The site on large ribosomal subunit protein uL22 from Planctomycetota posed a problem of mixed chemistry. Nonpolar side chains lay among arginines, acidic residues and exposed backbone, so a binder had to cover greasy surface while accommodating charges of both signs.

Target sequence: MSFRAAHRYARISPRKVRPLADMIRGRFADEALDILRYQPHRGARMLEKVLRSALGNAQDPDQNPGQTIRVDRLVVVDARVDGGPMFKRMRPRARGMAFLIKKRTSHIHVALEDINEL

Starting nanobody (VHH) sequence: QVQLVESGGALVQPGGSLRLSCAASGRTFSELSMRWYRQAPGKEREWVAYIAFGTNRTLYEDSVKGRFTISRDDARNTVYLQMNSLKPEDTAVYYCAATLFSGRETYKYWGQGTQVTVSS

Modelled complex:
Amino acid sequence: MSFRAAHRYARISPRKVRPLADMIRGRFADEALDILRYQPHRGARMLEKVLRSALGNAQDPDQNPGQTIRVDRLVVVDARVDGGPMFKRMRPRARGMAFLIKKRTSHIHVALEDINEL
Amino acid sequence: QVQLVESGGALVQPGGSLRLSCAASGRTFSELSMRWYRQAPGKEREWVAYIAFGTNRTLYEDSVKGRFTISRDDARNTVYLQMNSLKPEDTAVYYCAATLFSGRETYKYWGQGTQVTVSS
Repeated sequence: MSFRAAHRYARISPRKVRPLADMIRGRFADEALDILRYQPHRGARMLEKVLRSALGNAQDPDQNPGQTIRVDRLVVVDARVDGGPMFKRMRPRARGMAFLIKKRTSHIHVALEDINEL
Repeated sequence: QVQLVESGGALVQPGGSLRLSCAASGRTFSELSMRWYRQAPGKEREWVAYIAFGTNRTLYEDSVKGRFTISRDDARNTVYLQMNSLKPEDTAVYYCAATLFSGRETYKYWGQGTQVTVSS
């Protein structure tokens, strides 16, 4: 059984989050949190939040009735960043000129599993 | 593709020691998290020990903790299980297993097993 979380329509480019997702894939959840803490990028904070949400789901007794969850045995089995919609905005400037601003989004996914279920 | 070959299984007396080896093929060994499982007759396969890629963090099933030690030698593409203070309850076929994490996919590889028998 896997414990999952996602941040859909995250306001960040996939190029900025995918390297961070690669760094945590296959790591224990606690190690993954430590790795992300030392990364200065905004994408690290977003990925960290999704990872903590997945950990919260793993520890939720309503989602895991009759199970004892060993948090120290949870491994990041999926850390994936899909491209989301791109938004275009026109930003007015002095001199009557306007610029097209492209805002990229991401769908950030994290899944955890117990090492016994691997 | 990864292939795993276990060796070192034997008949030993209670209280004895034994070291199992698992040779892995391929140059991706350092990216693999390695595990030992065992299966006694008429029982389900159970996890015994785990060693993570990179950090070499180890975890053990409670009944073997303190008696068994998992280790790895990345230069020889080999994982070991040192088994001390063996008990008849440790009698089983021991399997080496590997896990490679790749996005959504987790690739799993299993060896054929090696028999360990602990009896007088």

All structures and outcomes here were computed, and experiments might show something different. Numbering runs sequentially along each chain and follows no antibody scheme.

Initially, the binder's CDR2 loop lay across target G26, R27 and F28, while CDR3 reached target R25, V75, V77, R80 and L118. The framework also met the target's C-terminal end. Each candidate was made from the best design so far and compared with it.

## Candidate 1

R to M at position 35, in CDR1, was computed to be favorable and was kept. The arginine had rested against target L118 and hydrogen-bonded to its backbone, whereas methionine only grazed target I115. Binder K108 gained a bond to the L118 backbone, which may have made the arginine dispensable.

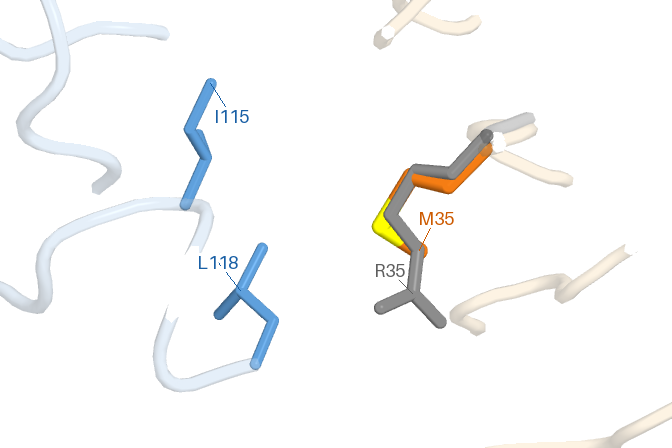
R to M at position 35, with the old side chain gray, the new one orange, and target I115 and L118 blue. Each close-up shows one of several predicted models, with close polar atoms joined by dashes; some don't hold up in repeat predictions, and the text doesn't count them.

## Candidate 2

With L to W at position 59, in CDR2, the design was predicted to bind worse. Leucine had contacted target F28, R73 and I115, but tryptophan retained only F28, and binder R57 lost its hydrogen bond to the target D72 backbone. The indole probably fitted this space poorly.

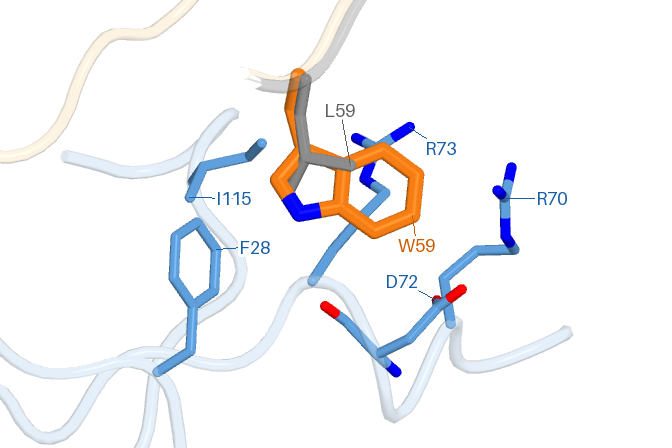
L to W at position 59, with target F28, D72, R73 and I115.

## Candidate 3

F to A at position 53, in CDR2, was far inferior by the score. Packing against target G26 and R27 disappeared, along with a hydrogen bond from the binder backbone to R27. Binder R57 and L59 also lost contacts, suggesting that the ring helped seat the loop.

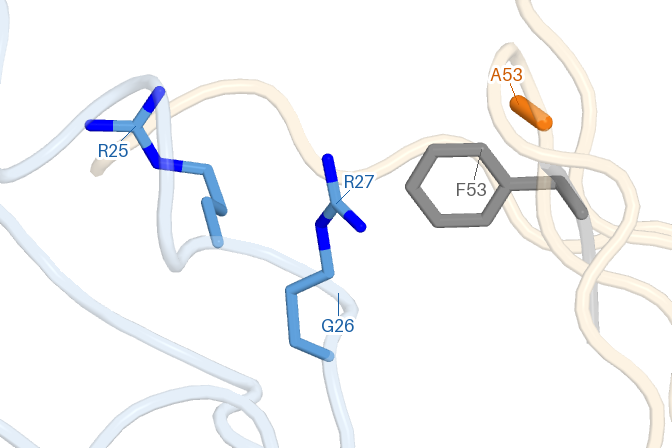
F to A at position 53, beside target R25, G26 and R27.

## Candidate 4

The candidate carrying G to E at position 103, in CDR3, was predicted to bind more tightly and became the best design so far. Glycine had scarcely reached target R25 and D78. Glutamate lay against R25, a contact that apparently outweighed its proximity to the like charge of target D22.

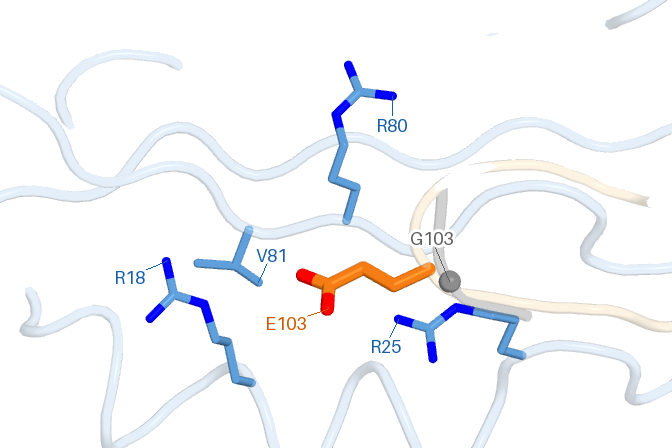
G to E at position 103, with target R18, R25 and R80.

## Candidate 5

F to Q at position 101, in CDR3, was computed to be strongly unfavorable. Glutamine kept contact with target R25, G26 and V77 but lost V75 and L118. A polar amide was presumably a poor replacement for a ring over these nonpolar residues.

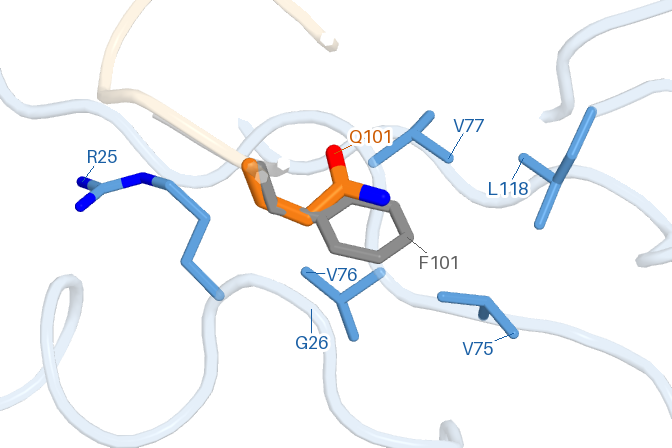
F to Q at position 101, with target R25, G26, V75, V77 and L118.

## Candidate 6

Three substitutions came together: F to R at position 53, F to D at position 101 and T to I at position 106. The design was predicted to bind more weakly.

Binder R53 hydrogen-bonded to the backbone of target D22 and R25 but sat near the positive R27. Binder D101 formed a salt bridge with target R25, while approaching the acidic D22 and giving up the ring's nonpolar contacts. Binder I106 lay against target R25 and V77. The pose also shifted, and no single substitution could be blamed.

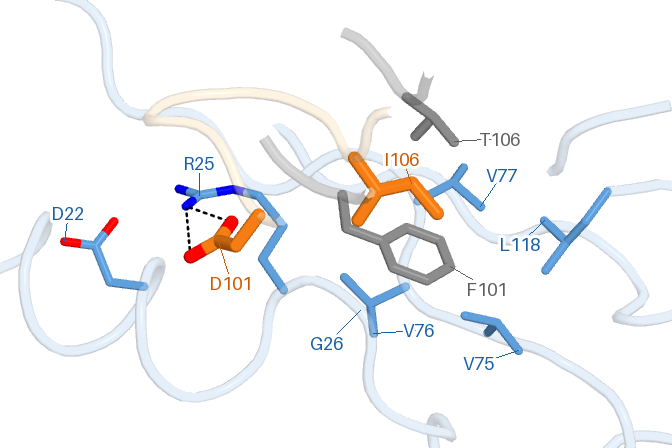
F to D at position 101 and T to I at position 106, with target D22, R25 and V77.

## Candidate 7

R to P at position 57, in CDR2, gave a design predicted to bind far worse. Arginine had formed salt bridges with target D30 and E31, bonded to the D72 backbone and leaned on F28. Proline, with neither a charge nor a hydrogen-bond donor, merely brushed F28 and E31.

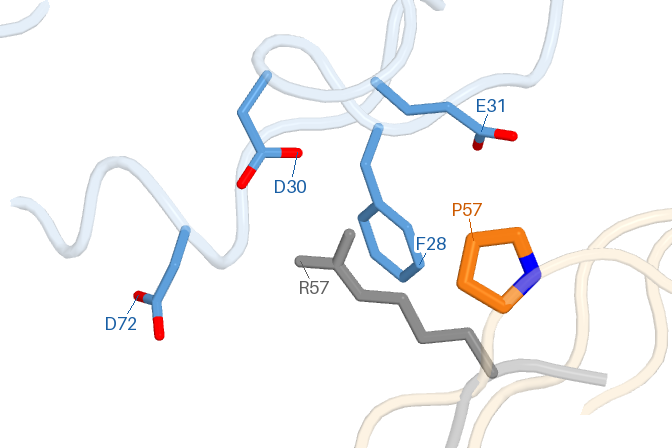
R to P at position 57, with target F28, D30, E31 and D72.

## Candidate 8

In CDR3, T to V at position 99, E to Q at position 105 and T to I at position 106 were together superior by the score, and all were carried forward. Binder I106 replaced a hydrogen bond to the target V77 backbone with packing on that valine, while V99 and Q105 made no lasting contact. Binder M35 and Y37 lost their interactions with target L118. Nonpolar contact with V77 may have helped, but its contribution was not isolated.

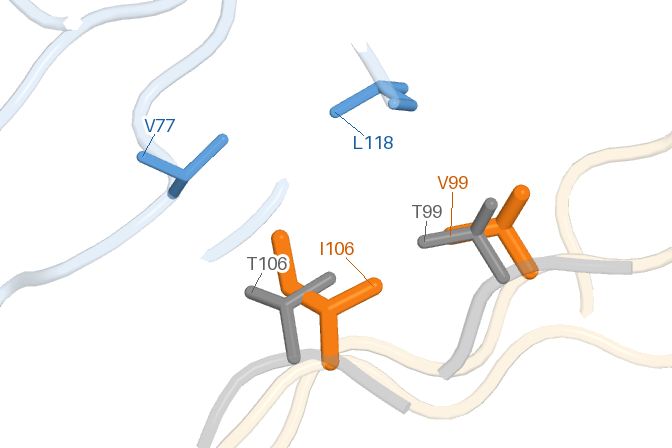
T to I at position 106 and T to V at position 99, with target V77 and L118.

## Candidate 9

L to Y at position 59 was computed to be unfavorable. Tyrosine stayed on target F28 and hydrogen-bonded to E31, but left R73 and I115. Binder R57 also lost its salt bridge to target D30 and its contact with F28, losses that the new bond apparently could not repay.

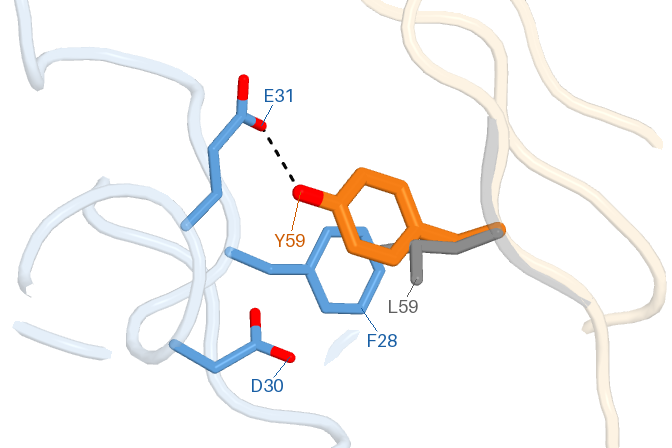
L to Y at position 59, with target F28, D30 and E31 and the old binder overlaid on the new pose.

## Candidate 10

G to A at position 54, in CDR2, left predicted binding essentially unchanged, and glycine stayed. Both residues only skimmed target R27. Binder F101 lost contact with target V77 at no evident cost.

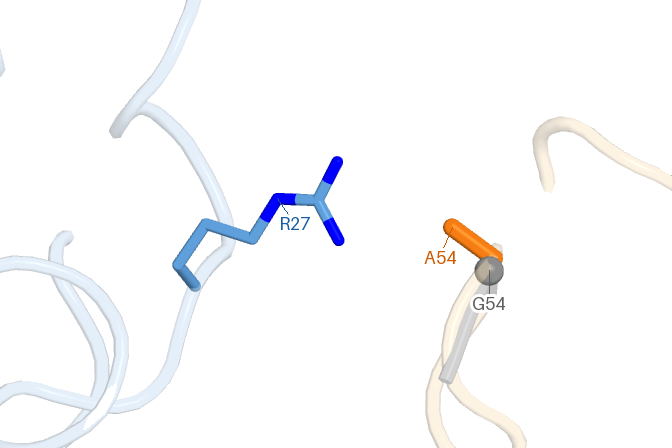
G to A at position 54, beside target R27.

## Candidate 11

E to Y at position 103 was about level by the score and was not adopted. Tyrosine preserved the contact with target R25, added R80 and removed the like charge near D22. This suggested that reaching R25 mattered more than carrying a negative charge.

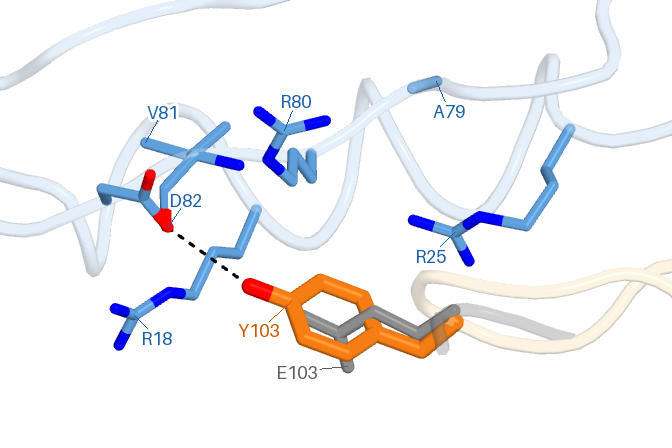
E to Y at position 103, with target R18, R25 and R80.

## Candidate 12

Combining F to I at position 53, G to Y at position 54 and R to H at position 57 gave a design predicted to bind much more weakly. Neither I53 nor Y54 of the binder engaged the target steadily, and H57 touched target E31 without arginine's salt bridges. Binder L59 and F101 lost contacts too, so the damage could not be apportioned.

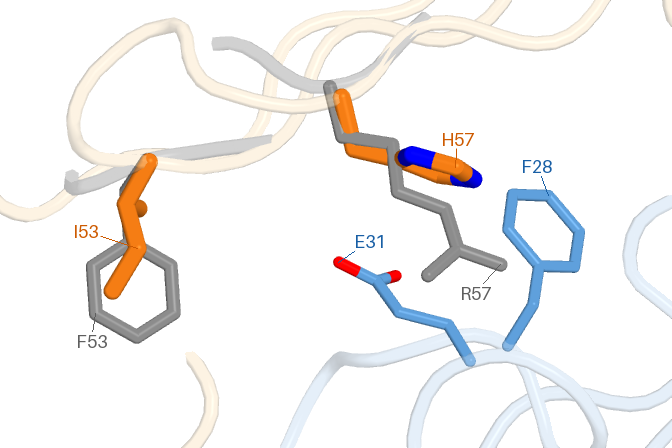
R to H at position 57 and F to I at position 53, with target F28 and E31 and the old binder overlaid on the new pose.

## Candidate 13

L to K at position 59 was computed to be highly unfavorable. Lysine left target R73 and I115, forming a salt bridge with D30 and a hydrogen bond to the D72 backbone. Binder R57 lost its own bridge to D30, so the two cations may have competed for one partner.

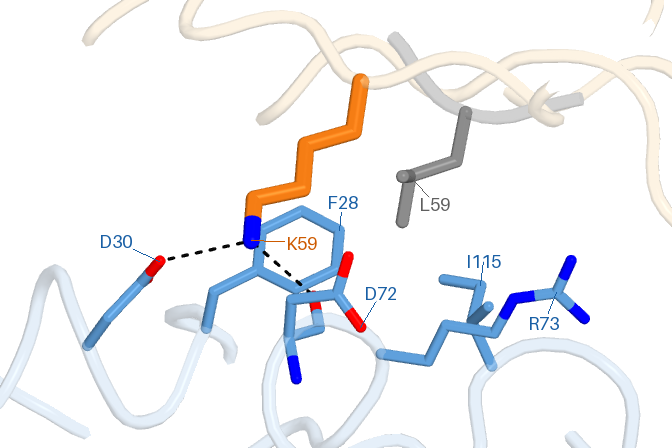
L to K at position 59, with target F28, D30, D72, R73 and I115.

## Candidate 14

After F to L at position 53, the design was predicted to bind worse. Leucine hardly reached target G26 and R27, the binder backbone's bond to R27 vanished, and binder R57 lost its salt bridge with target E31. Hydrophobicity alone seemed insufficient to replace the flat ring.

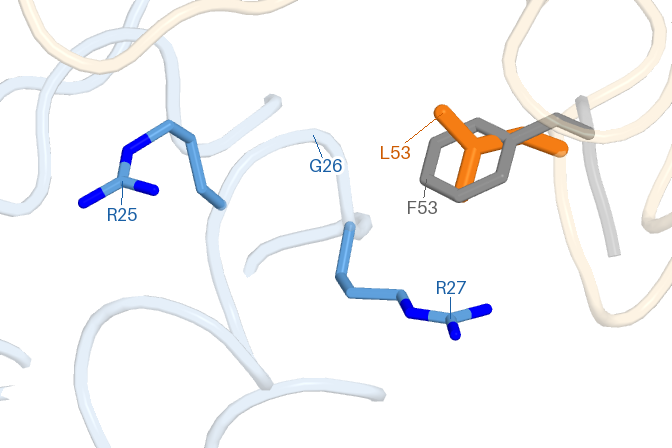
F to L at position 53, beside target R25, G26 and R27.

## Candidate 15

Y to F at position 50, L to I at position 59 and F to I at position 101 were jointly inferior by the score. The two CDR2 residues kept their partners. Binder I101 gained target R25 but lost V75 and L118, although binder V99 picked up L118. The contacts pointed toward position 101 without isolating it.

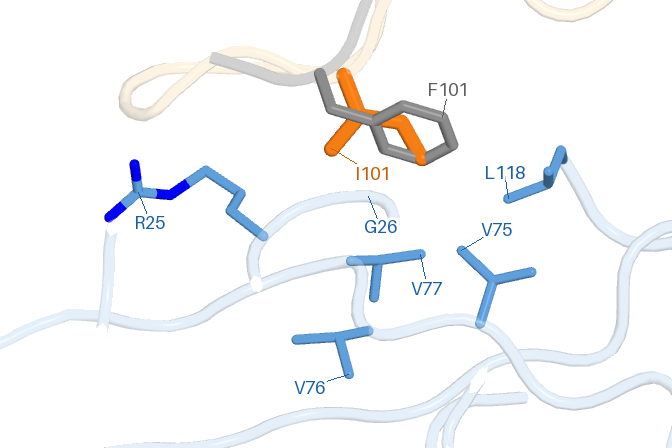
F to I at position 101, with target R25, G26, V75, V77 and L118.

## Candidate 16

F to Y at position 101 was computed to be roughly neutral, so phenylalanine remained. Tyrosine lost target L118 but still covered G26, V75 and V77. An aromatic ring over that patch appeared to be enough.

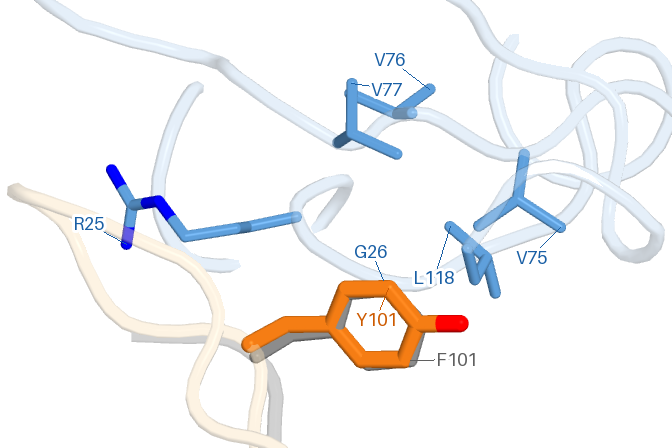
F to Y at position 101, with target G26, V75, V77 and L118.

## Candidate 17

The design with F to G at position 53 was predicted to bind more weakly. Glycine kept neither the packing on target G26 and R27 nor the hydrogen bond to R27. The contacts did not explain why the penalty was milder than that of alanine in an earlier design.

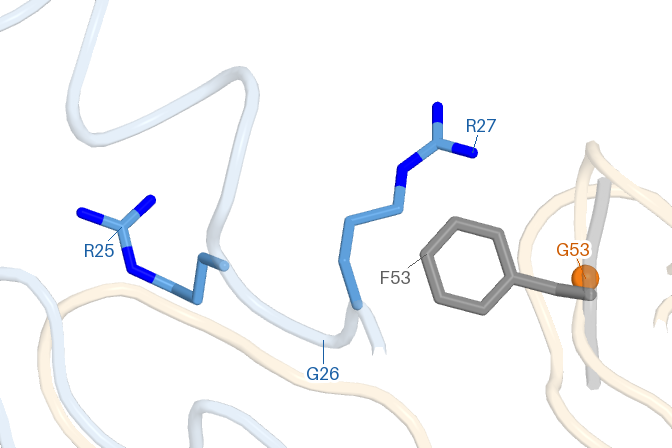
F to G at position 53, beside target R25, G26 and R27.

## Final design and target preferences

Candidate 8 was the best overall and was predicted to bind far better than the start. It carried R to M at position 35, T to V at position 99, G to E at position 103, E to Q at position 105 and T to I at position 106.

Final sequence: QVQLVESGGALVQPGGSLRLSCAASGRTFSELSMMWYRQAPGKEREWVAYIAFGTNRTLYEDSVKGRFTISRDDARNTVYLQMNSLKPEDTAVYYCAAVLFSERQIYKYWGQGTQVTVSS

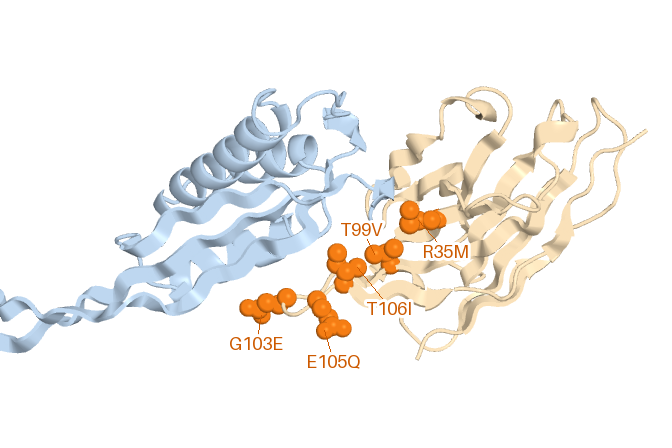
The final complex, with the target pale blue, the binder pale orange and side chains that differ from the start as orange spheres.

The final interface was modelled with confidence, and much of it rested on CDR2. There the predictions favored phenylalanine at position 53 against target G26 and R27, arginine at 57 for target D30, E31 and the D72 backbone, and a compact aliphatic residue at 59 among target F28, R73 and I115. In CDR3, they favored an aromatic ring at 101 over target V75 and V77.

Around this core, binder W47 and Y50 covered target I115, binder D62 paired with target R70, and binder K108 held target L118. The computed gains came from methionine at 35, a side chain at 103 that reached target R25, and the combined substitutions at 99, 105 and 106.

The predictions argued against removing the rings at 53 and 101, giving up arginine at 57, or placing a large aromatic residue or lysine at 59. They also disfavored designs that gained hydrogen bonds or salt bridges at the expense of the core's existing packing.